User: The target is flavodoxin from Lactobacillaceae: MPKNLIIYFSATGITQEAAQQLKQLINADLIQLEPVHGFSDDYESIVAWGKQQLDNQQHPQIKTKLPDLTTYQTVYIGFPTWWQQPPMIIHSLFDEADFKDKTIVPFTTSMSTPLSDSLPYLRKMSKSSGATLAGGFRYTNKNDLKNFLLKNSSY

The starting minibinder is: SRPSPAEVERRVQAAVDRLFPDMPPEELAASKAEIRRMLLPLFRKLAERPDGPAFAQGTDADGEPINLALTRDPDGGYSVMLKHEGYPEAFHV

Structure prediction before any mutation:
Amino acid sequence: MPKNLIIYFSATGITQEAAQQLKQLINADLIQLEPVHGFSDDYESIVAWGKQQLDNQQHPQIKTKLPDLTTYQTVYIGFPTWWQQPPMIIHSLFDEADFKDKTIVPFTTSMSTPLSDSLPYLRKMSKSSGATLAGGFRYTNKNDLKNFLLKNSSY
Amino acid sequence: SRPSPAEVERRVQAAVDRLFPDMPPEELAASKAEIRRMLLPLFRKLAERPDGPAFAQGTDADGEPINLALTRDPDGGYSVMLKHEGYPEAFHV
Repeated sequence: MPKNLIIYFSATGITQEAAQQLKQLINADLIQLEPVHGFSDDYESIVAWGKQQLDNQQHPQIKTKLPDLTTYQTVYIGFPTWWQQPPMIIHSLFDEADFKDKTIVPFTTSMSTPLSDSLPYLRKMSKSSGATLAGGFRYTNKNDLKNFLLKNSSY
Repeated sequence: SRPSPAEVERRVQAAVDRLFPDMPPEELAASKAEIRRMLLPLFRKLAERPDGPAFAQGTDADGEPINLALTRDPDGGYSVMLKHEGYPEAFHV
């Protein structure tokens, strides 16, 4: 089986926890997206960073060097849900990476917002990239993650 | 311009409902009330200084911190951003 790739963005560590739990359960390389121009870890800095990008539809520059994707088939993409959609840095990821013919499995973190709110954006980005968008999950705990993997056991 | 009291109440209720989509049992009522208490004054703050954001801090029933921000959207609406139990979450109201 080809090795999986996990790519994620995390502002406060919740999505990082989700990605680390996923890596414990599947054979995957793990990559954290980092912006060139980031934010302080205080609440006001995070708010200003995210709101400015959303209002201006700015795709922030990614600092993280992406690997050659030729050896991966399935790419898990993780992010917190902001304004009922992926953060703008996820758009930047799709701008930069060559996801042609890859299977994208999205996973989100949120207090309440479902993955379905992000799906229109993910469908558009996946279609434009020549990728297939598979079913994904909203991470809340390890058991929900295990149940998703059991239902999708072909990986 | 300054939103009417009825508009403010409608937007506050929308924010509360968004944060607690399955209207909580009794044990969550205190957190809902705290969000409402924090959010109402932010509309007044933003009317005075529209460039925002307007911030508030409070606690839930278990003593965990709640941080809220209210901002204007470019289309004239409003957005709420919440940080609670490590989750930052934001939405239009």

Model: All structures and outcomes discussed here come from a structural model and have not been verified by experiment.

User: I'm worried that Leu82Arg with Lys83Leu might wreck binding. Should I be?

Model: Yes, binding is predicted to worsen sharply. In the binder's third strand, Leu82 packs on target Met111 and Lys83 on target Tyr43. The variant has no reliable bound structure. A charge beside the methionine may be unwelcome, but either swap could be responsible.

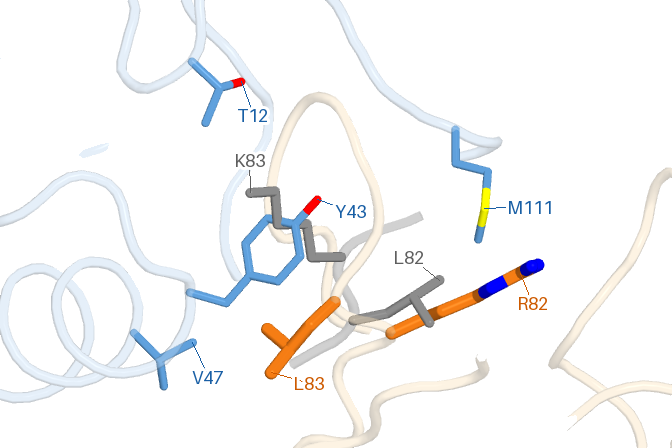
Leu82Arg and Lys83Leu near target Tyr43 and Met111, with old side chains gray, new ones orange and target residues blue. These views use one predicted model apiece and draw its polar contacts as dashes; the discussion ignores those that don't recur across predictions.

User: Is Asn67Gly with Asp73Arg and Phe91Ile an upgrade?

Model: No, a large predicted downgrade. Binder Asn67 rests on target Tyr43, Asp73 forms a salt bridge with target Lys51, and Phe91 grazes target Trp83 and Gln84. The variant cannot be placed confidently. Glycine may loosen the second strand, or arginine may repel the lysine.

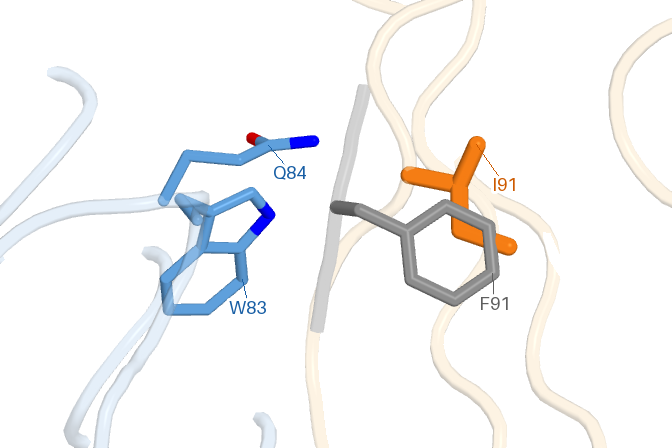
Phe91Ile, overlaid on the earlier pose, beside target Trp83 and Gln84.

User: Is binding preserved, improved or reduced following Ala69Thr?

Model: Greatly reduced, in the prediction. Ala69, in the binder's second strand, packs against target Tyr43 and Val47 and makes a backbone hydrogen bond to that tyrosine. This swap alone leaves no dependable pose, suggesting too little room for a larger, branched side chain.

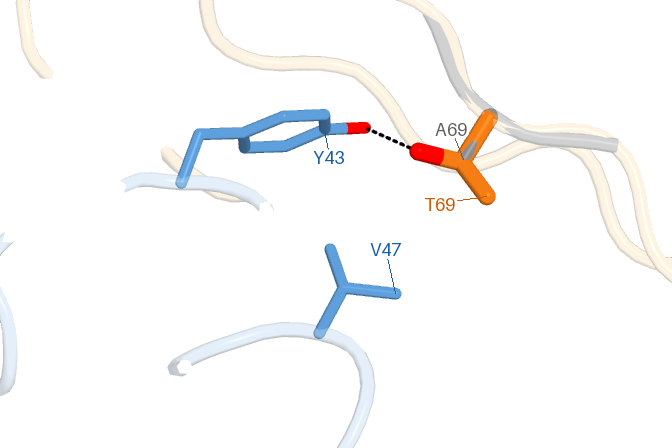
Ala69Thr beside target Tyr43 and Val47.

User: Is the variant with Pro74Leu and Tyr87Arg worse at binding than the working design?

Model: Yes, it is predicted to be far worse. The binder's loop residue Pro74 touches target Asp55, and Tyr87 in its fourth strand covers target Ile14, Ser110 and Met111. No clear binding mode remains. Arginine may suit that largely nonpolar patch poorly, though losing the proline could also matter.

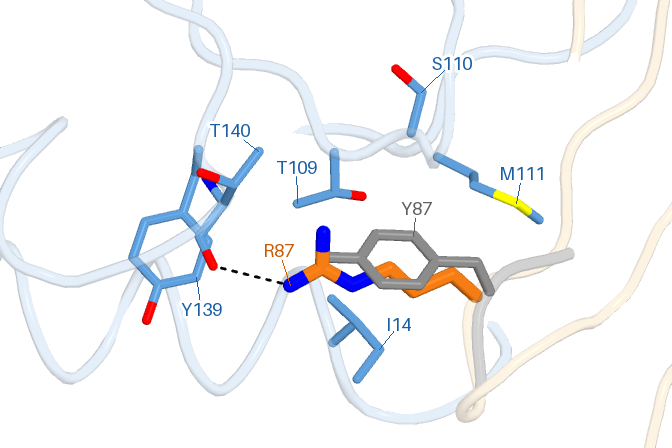
Tyr87Arg near target Ile14, Ser110 and Met111.

User: Classify the effect of Ala90Met with Phe91His on affinity: enhancing, neutral or detrimental?

Model: Strongly detrimental, as modelled. Binder Ala90 packs on target Trp83 and pairs with it backbone to backbone, while Phe91 is peripheral. The variant's placement is uncertain. Methionine might crowd that pairing, or histidine might unsettle the strand.

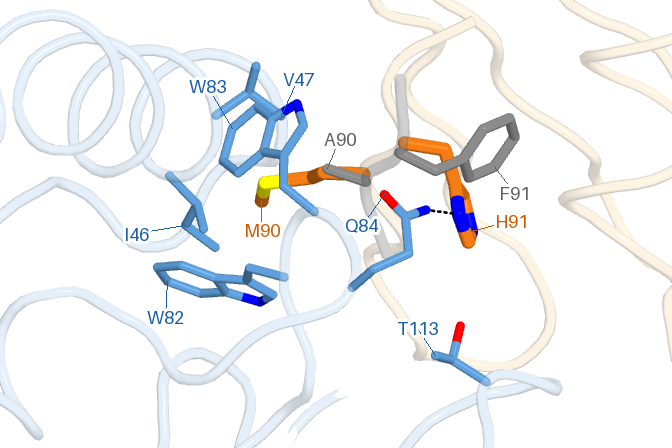
Ala90Met and Phe91His near target Trp82, Trp83 and Gln84.

User: Rate Pro88Ile as a modification to binding.

Model: Very beneficial, according to the prediction, and this becomes the working design. In the binder's fourth strand, isoleucine keeps proline's contacts with target Thr12 and Trp82 and adds target Ile46. Binder Glu89 gains a hydrogen bond to target Ser112, while Arg18 loses one. Removing proline plausibly helps because it restores a backbone NH and lets the strand adopt a more regular shape.

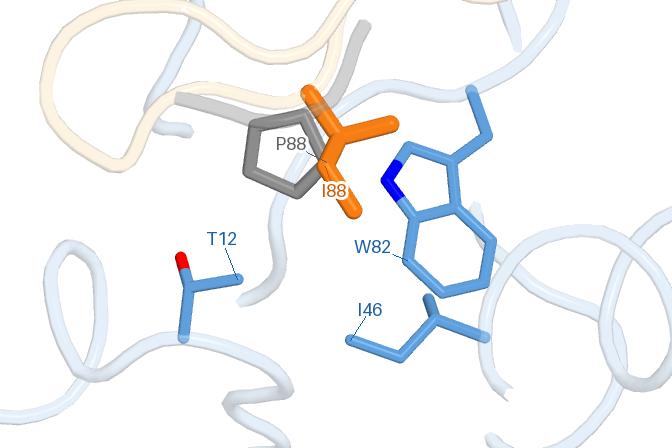
Pro88Ile beside target Thr12, Ile46 and Trp82.

User: Should I worry that Pro53Arg with Leu68Lys might wreck binding?

Model: Yes, a steep decline is predicted, with no trustworthy pose. Binder Pro53, in a loop, only brushes target Val47, and Leu68, in the second strand, only brushes target Tyr43. Such light contacts don't explain the result. The new charges may disturb the binder's own fold.

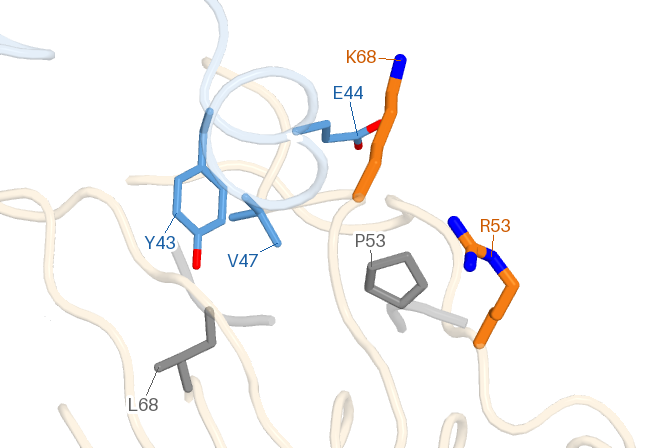
Pro53Arg and Leu68Lys, overlaid on the earlier pose, near target Tyr43, Glu44 and Val47.

User: Is Arg18Ile with Pro21Ala an upgrade?

Model: No, more of a predicted sidegrade, so the working design stays. Position 18, in the binder's first helix, trades a hydrogen bond to target Thr113 for a faint touch on Ser112. In the following loop, alanine loses proline's packing on target Ser112. These contacts appear dispensable.

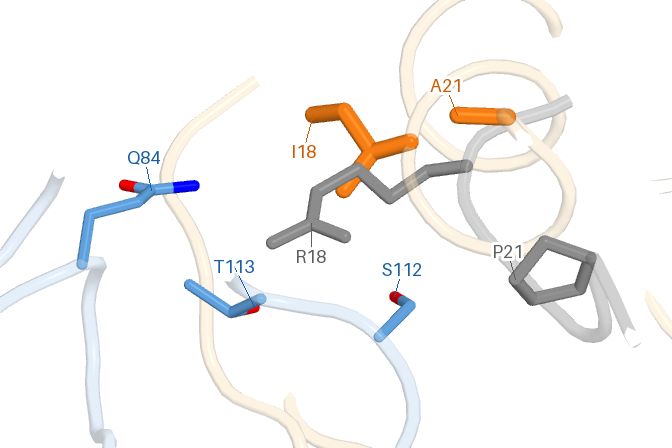
Arg18Ile and Pro21Ala near target Gln84, Ser112 and Thr113.

User: Do Phe20Ile and Ala69Met preserve, improve or reduce binding?

Model: They are expected to reduce it greatly. The binder's loop residue 20 loses most of its contact with target Met111. Met69 keeps alanine's contacts, but binder Phe55 comes off target Tyr43 and Val47, and Arg72 loses its backbone hydrogen bond to target Lys51. Extra bulk at 69 may push the sheet away, although the swaps cannot be separated.

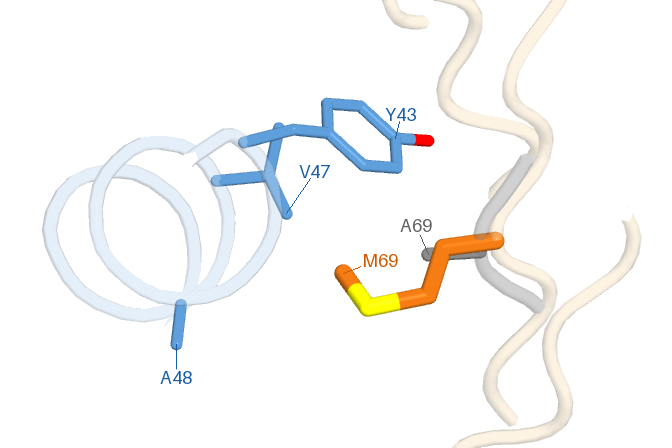
Ala69Met beside target Tyr43, Val47 and Ala48.

User: Is the Ile88Val variant a worse binder than the working design?

Model: No, it is predicted to be about equivalent, and isoleucine stays. Valine gives up target Thr12 and Ile46 but still packs on Trp82 and makes a backbone hydrogen bond to it. Reaching Ile46 therefore seems less important than having a residue suited to a strand.

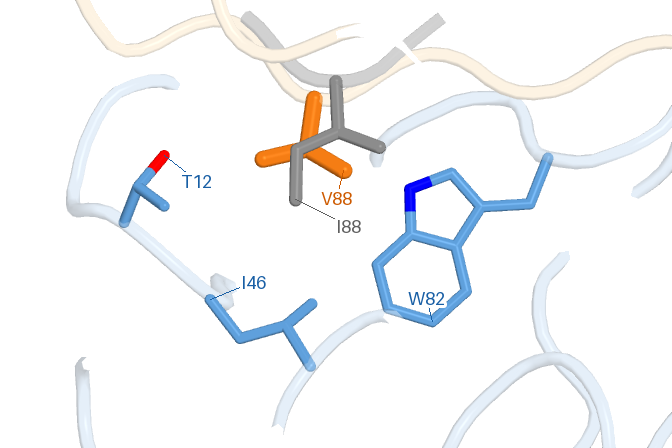
Ile88Val beside target Thr12, Ile46 and Trp82.

User: Is Arg18Gly with Ile88Tyr enhancing, neutral or detrimental for affinity?

Model: Detrimental, by prediction. Binder Gly18 loses the hydrogen bond to target Thr113. Tyr88 keeps isoleucine's contacts and adds target Tyr43, yet binder Ser79 and Arg72 lose hydrogen bonds to target Trp83 and Lys51. The ring may shift the sheet, or glycine may weaken the helix.

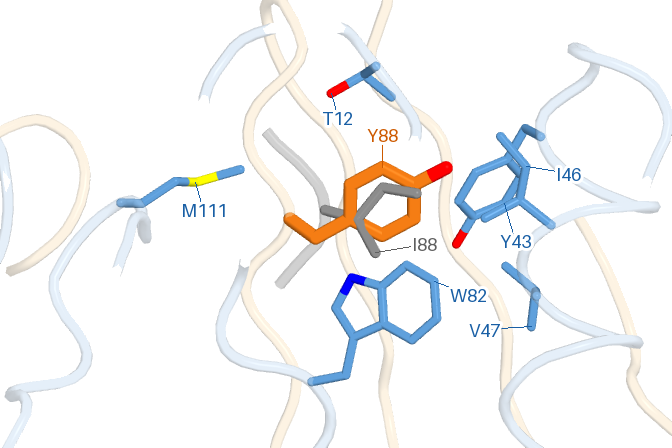
Ile88Tyr near target Thr12, Tyr43, Ile46 and Trp82.

User: How would you rate Met81Trp with His92Phe?

Model: Most likely beneficial for predicted binding, and both join the working design. In the binder's third strand, Trp81 retains methionine's contacts with target Val47 and Trp83 and adds packing on Tyr43, Gly50 and Trp82. In the fourth, Phe92 keeps target Trp83 and adds Leu54. Together the rings seem to cover this hydrophobic surface better, even though binder Asp73 loses its salt bridge to target Lys51.

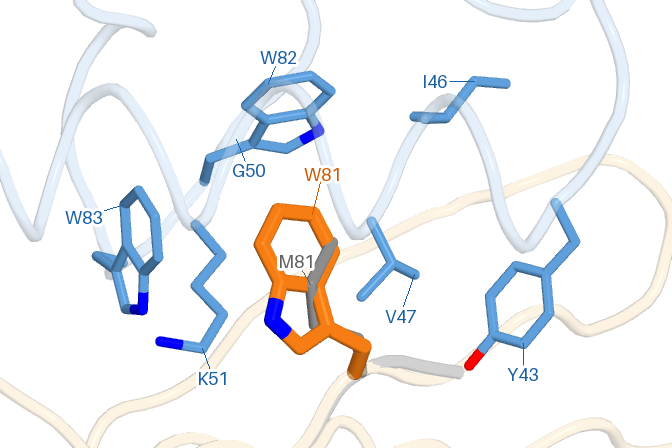
Met81Trp among target Tyr43, Val47, Gly50, Trp82 and Trp83.

User: Might Ala69Phe, Tyr87Asn and Glu89Tyr wreck binding?

Model: Yes, the predicted loss is large, and no convincing complex forms. Phenylalanine enlarges the apparently tight spot against target Tyr43 and Val47. Asparagine removes the ring covering target Ile14 and Met111, and tyrosine replaces a carboxylate that hydrogen-bonds to target Thr113 and the Met111 backbone. Any of these could contribute.

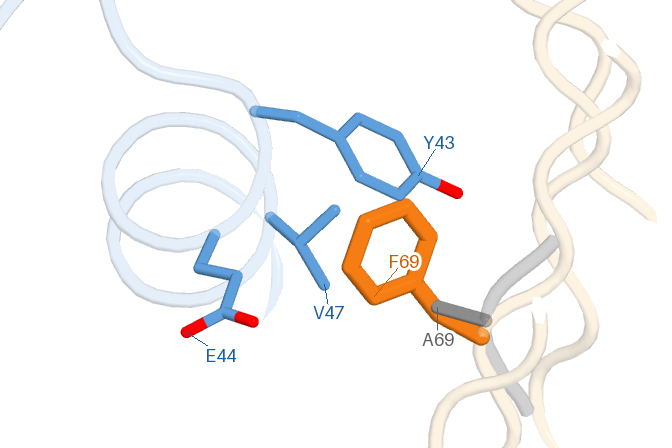
Ala69Phe, overlaid on the earlier pose, near target Tyr43, Glu44 and Val47.

User: Are Phe43Leu, Lys45Glu and Ile88Leu together an upgrade?

Model: Yes, a predicted upgrade, and all three enter the working design. Binder positions 43 and 45, in the second helix, make no lasting target contact before or after. Leu88 matches isoleucine, packing on target Thr12, Tyr43 and Ile46 with a backbone hydrogen bond to Trp82. Binder Leu19 gains contacts with target Met111 and Ser112, while Trp81 loses target Tyr43. The swapped residues' own contacts don't explain the gain.

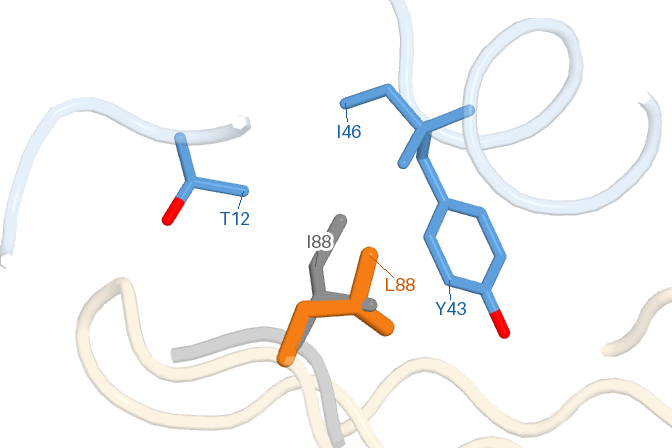
Ile88Leu beside target Thr12, Tyr43 and Ile46.

User: Is binding preserved, improved or reduced after Asn67Asp, Pro74Asn and Gly86Ala?

Model: Sharply reduced in the model, which finds no credible pose. Binder Asn67 had packed on target Tyr43 and Pro74 on target Leu54 and Asp55, while Gly86 made a backbone hydrogen bond to target Thr12. The binder's loops may need proline's rigidity or glycine's unusual backbone angles, or the added charge may be at fault.

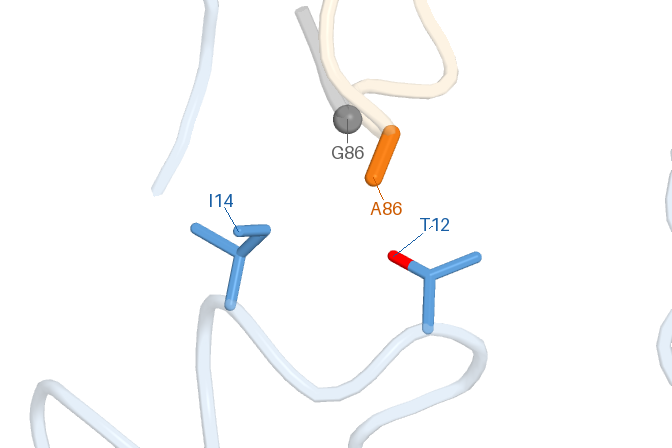
Gly86Ala near target Thr12 and Ile14.

User: Does the variant with Leu19Ile, Asp73His and Phe92Met bind worse than the working design?

Model: Yes, it is predicted to be worse. All three positions keep their contacts, and His73 adds a hydrogen bond to target Asp55. However, binder Pro74 and Ser79 stop packing on target Leu54 and Trp83, and Leu68 loses a backbone hydrogen bond to target Tyr43. Methionine may fill that corner less well than a ring, but its effect is not isolated.

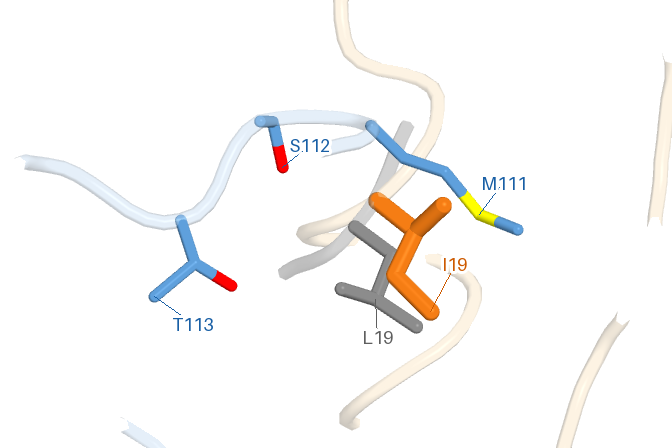
Leu19Ile near target Met111, Ser112 and Thr113.

User: Classify Phe55Tyr with Leu88Ile and Phe92Pro: enhancing, neutral or detrimental?

Model: Detrimental to computed affinity. Tyr55, in the binder's first strand, keeps its packing and adds a hydrogen bond to the backbone of target Glu44. Ile88 loses target Tyr43 and Trp82, and Pro92 loses target Leu54 and only grazes Trp83. Lost hydrophobic coverage probably outweighs the new bond.

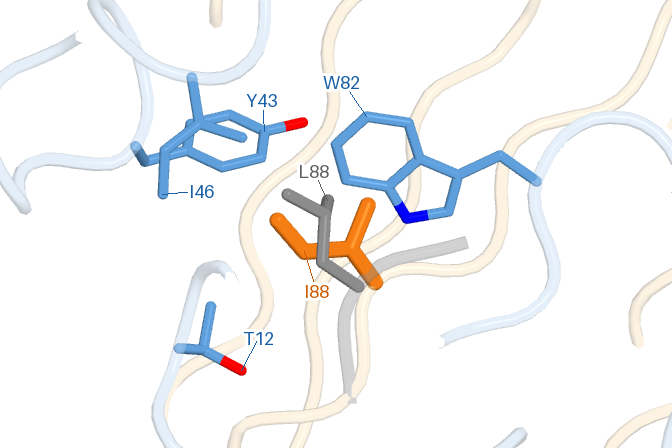
Leu88Ile near target Thr12, Tyr43, Ile46 and Trp82.

User: Which candidate is best overall?

Model: The one carrying Phe43Leu, Lys45Glu, Met81Trp, Pro88Leu and His92Phe, predicted to bind far better than the start: SRPSPAEVERRVQAAVDRLFPDMPPEELAASKAEIRRMLLPLLRELAERPDGPAFAQGTDADGEPINLALTRDPDGGYSVWLKHEGYLEAFFV

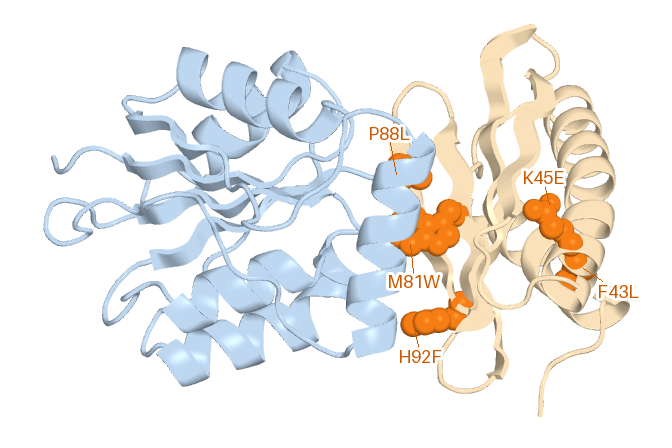
The final complex, with the target pale blue, the binder pale orange and side chains that differ from the start as orange spheres.

User: What does this target want from a binder?

Model: The predictions favor a sheet that lays hydrophobic side chains over target Tyr43, Ile46, Val47, Leu54, Trp82 and Trp83, with backbone hydrogen bonds to the two tryptophans.

The clearest preferences, from single swaps, are an aliphatic residue rather than proline at binder position 88 and a small alanine at 69. Aromatics at 81 and 92 are favored as a pair. Less certainly, the predictions favor keeping binder Leu82 and Tyr87 against target Met111, Glu89 bonded to target Thr113, Ala90 against target Trp83, and Pro74 and Gly86 in their loops.

They argue against bulk at 69, charges in place of hydrophobic side chains, and giving up packing for an extra hydrogen bond.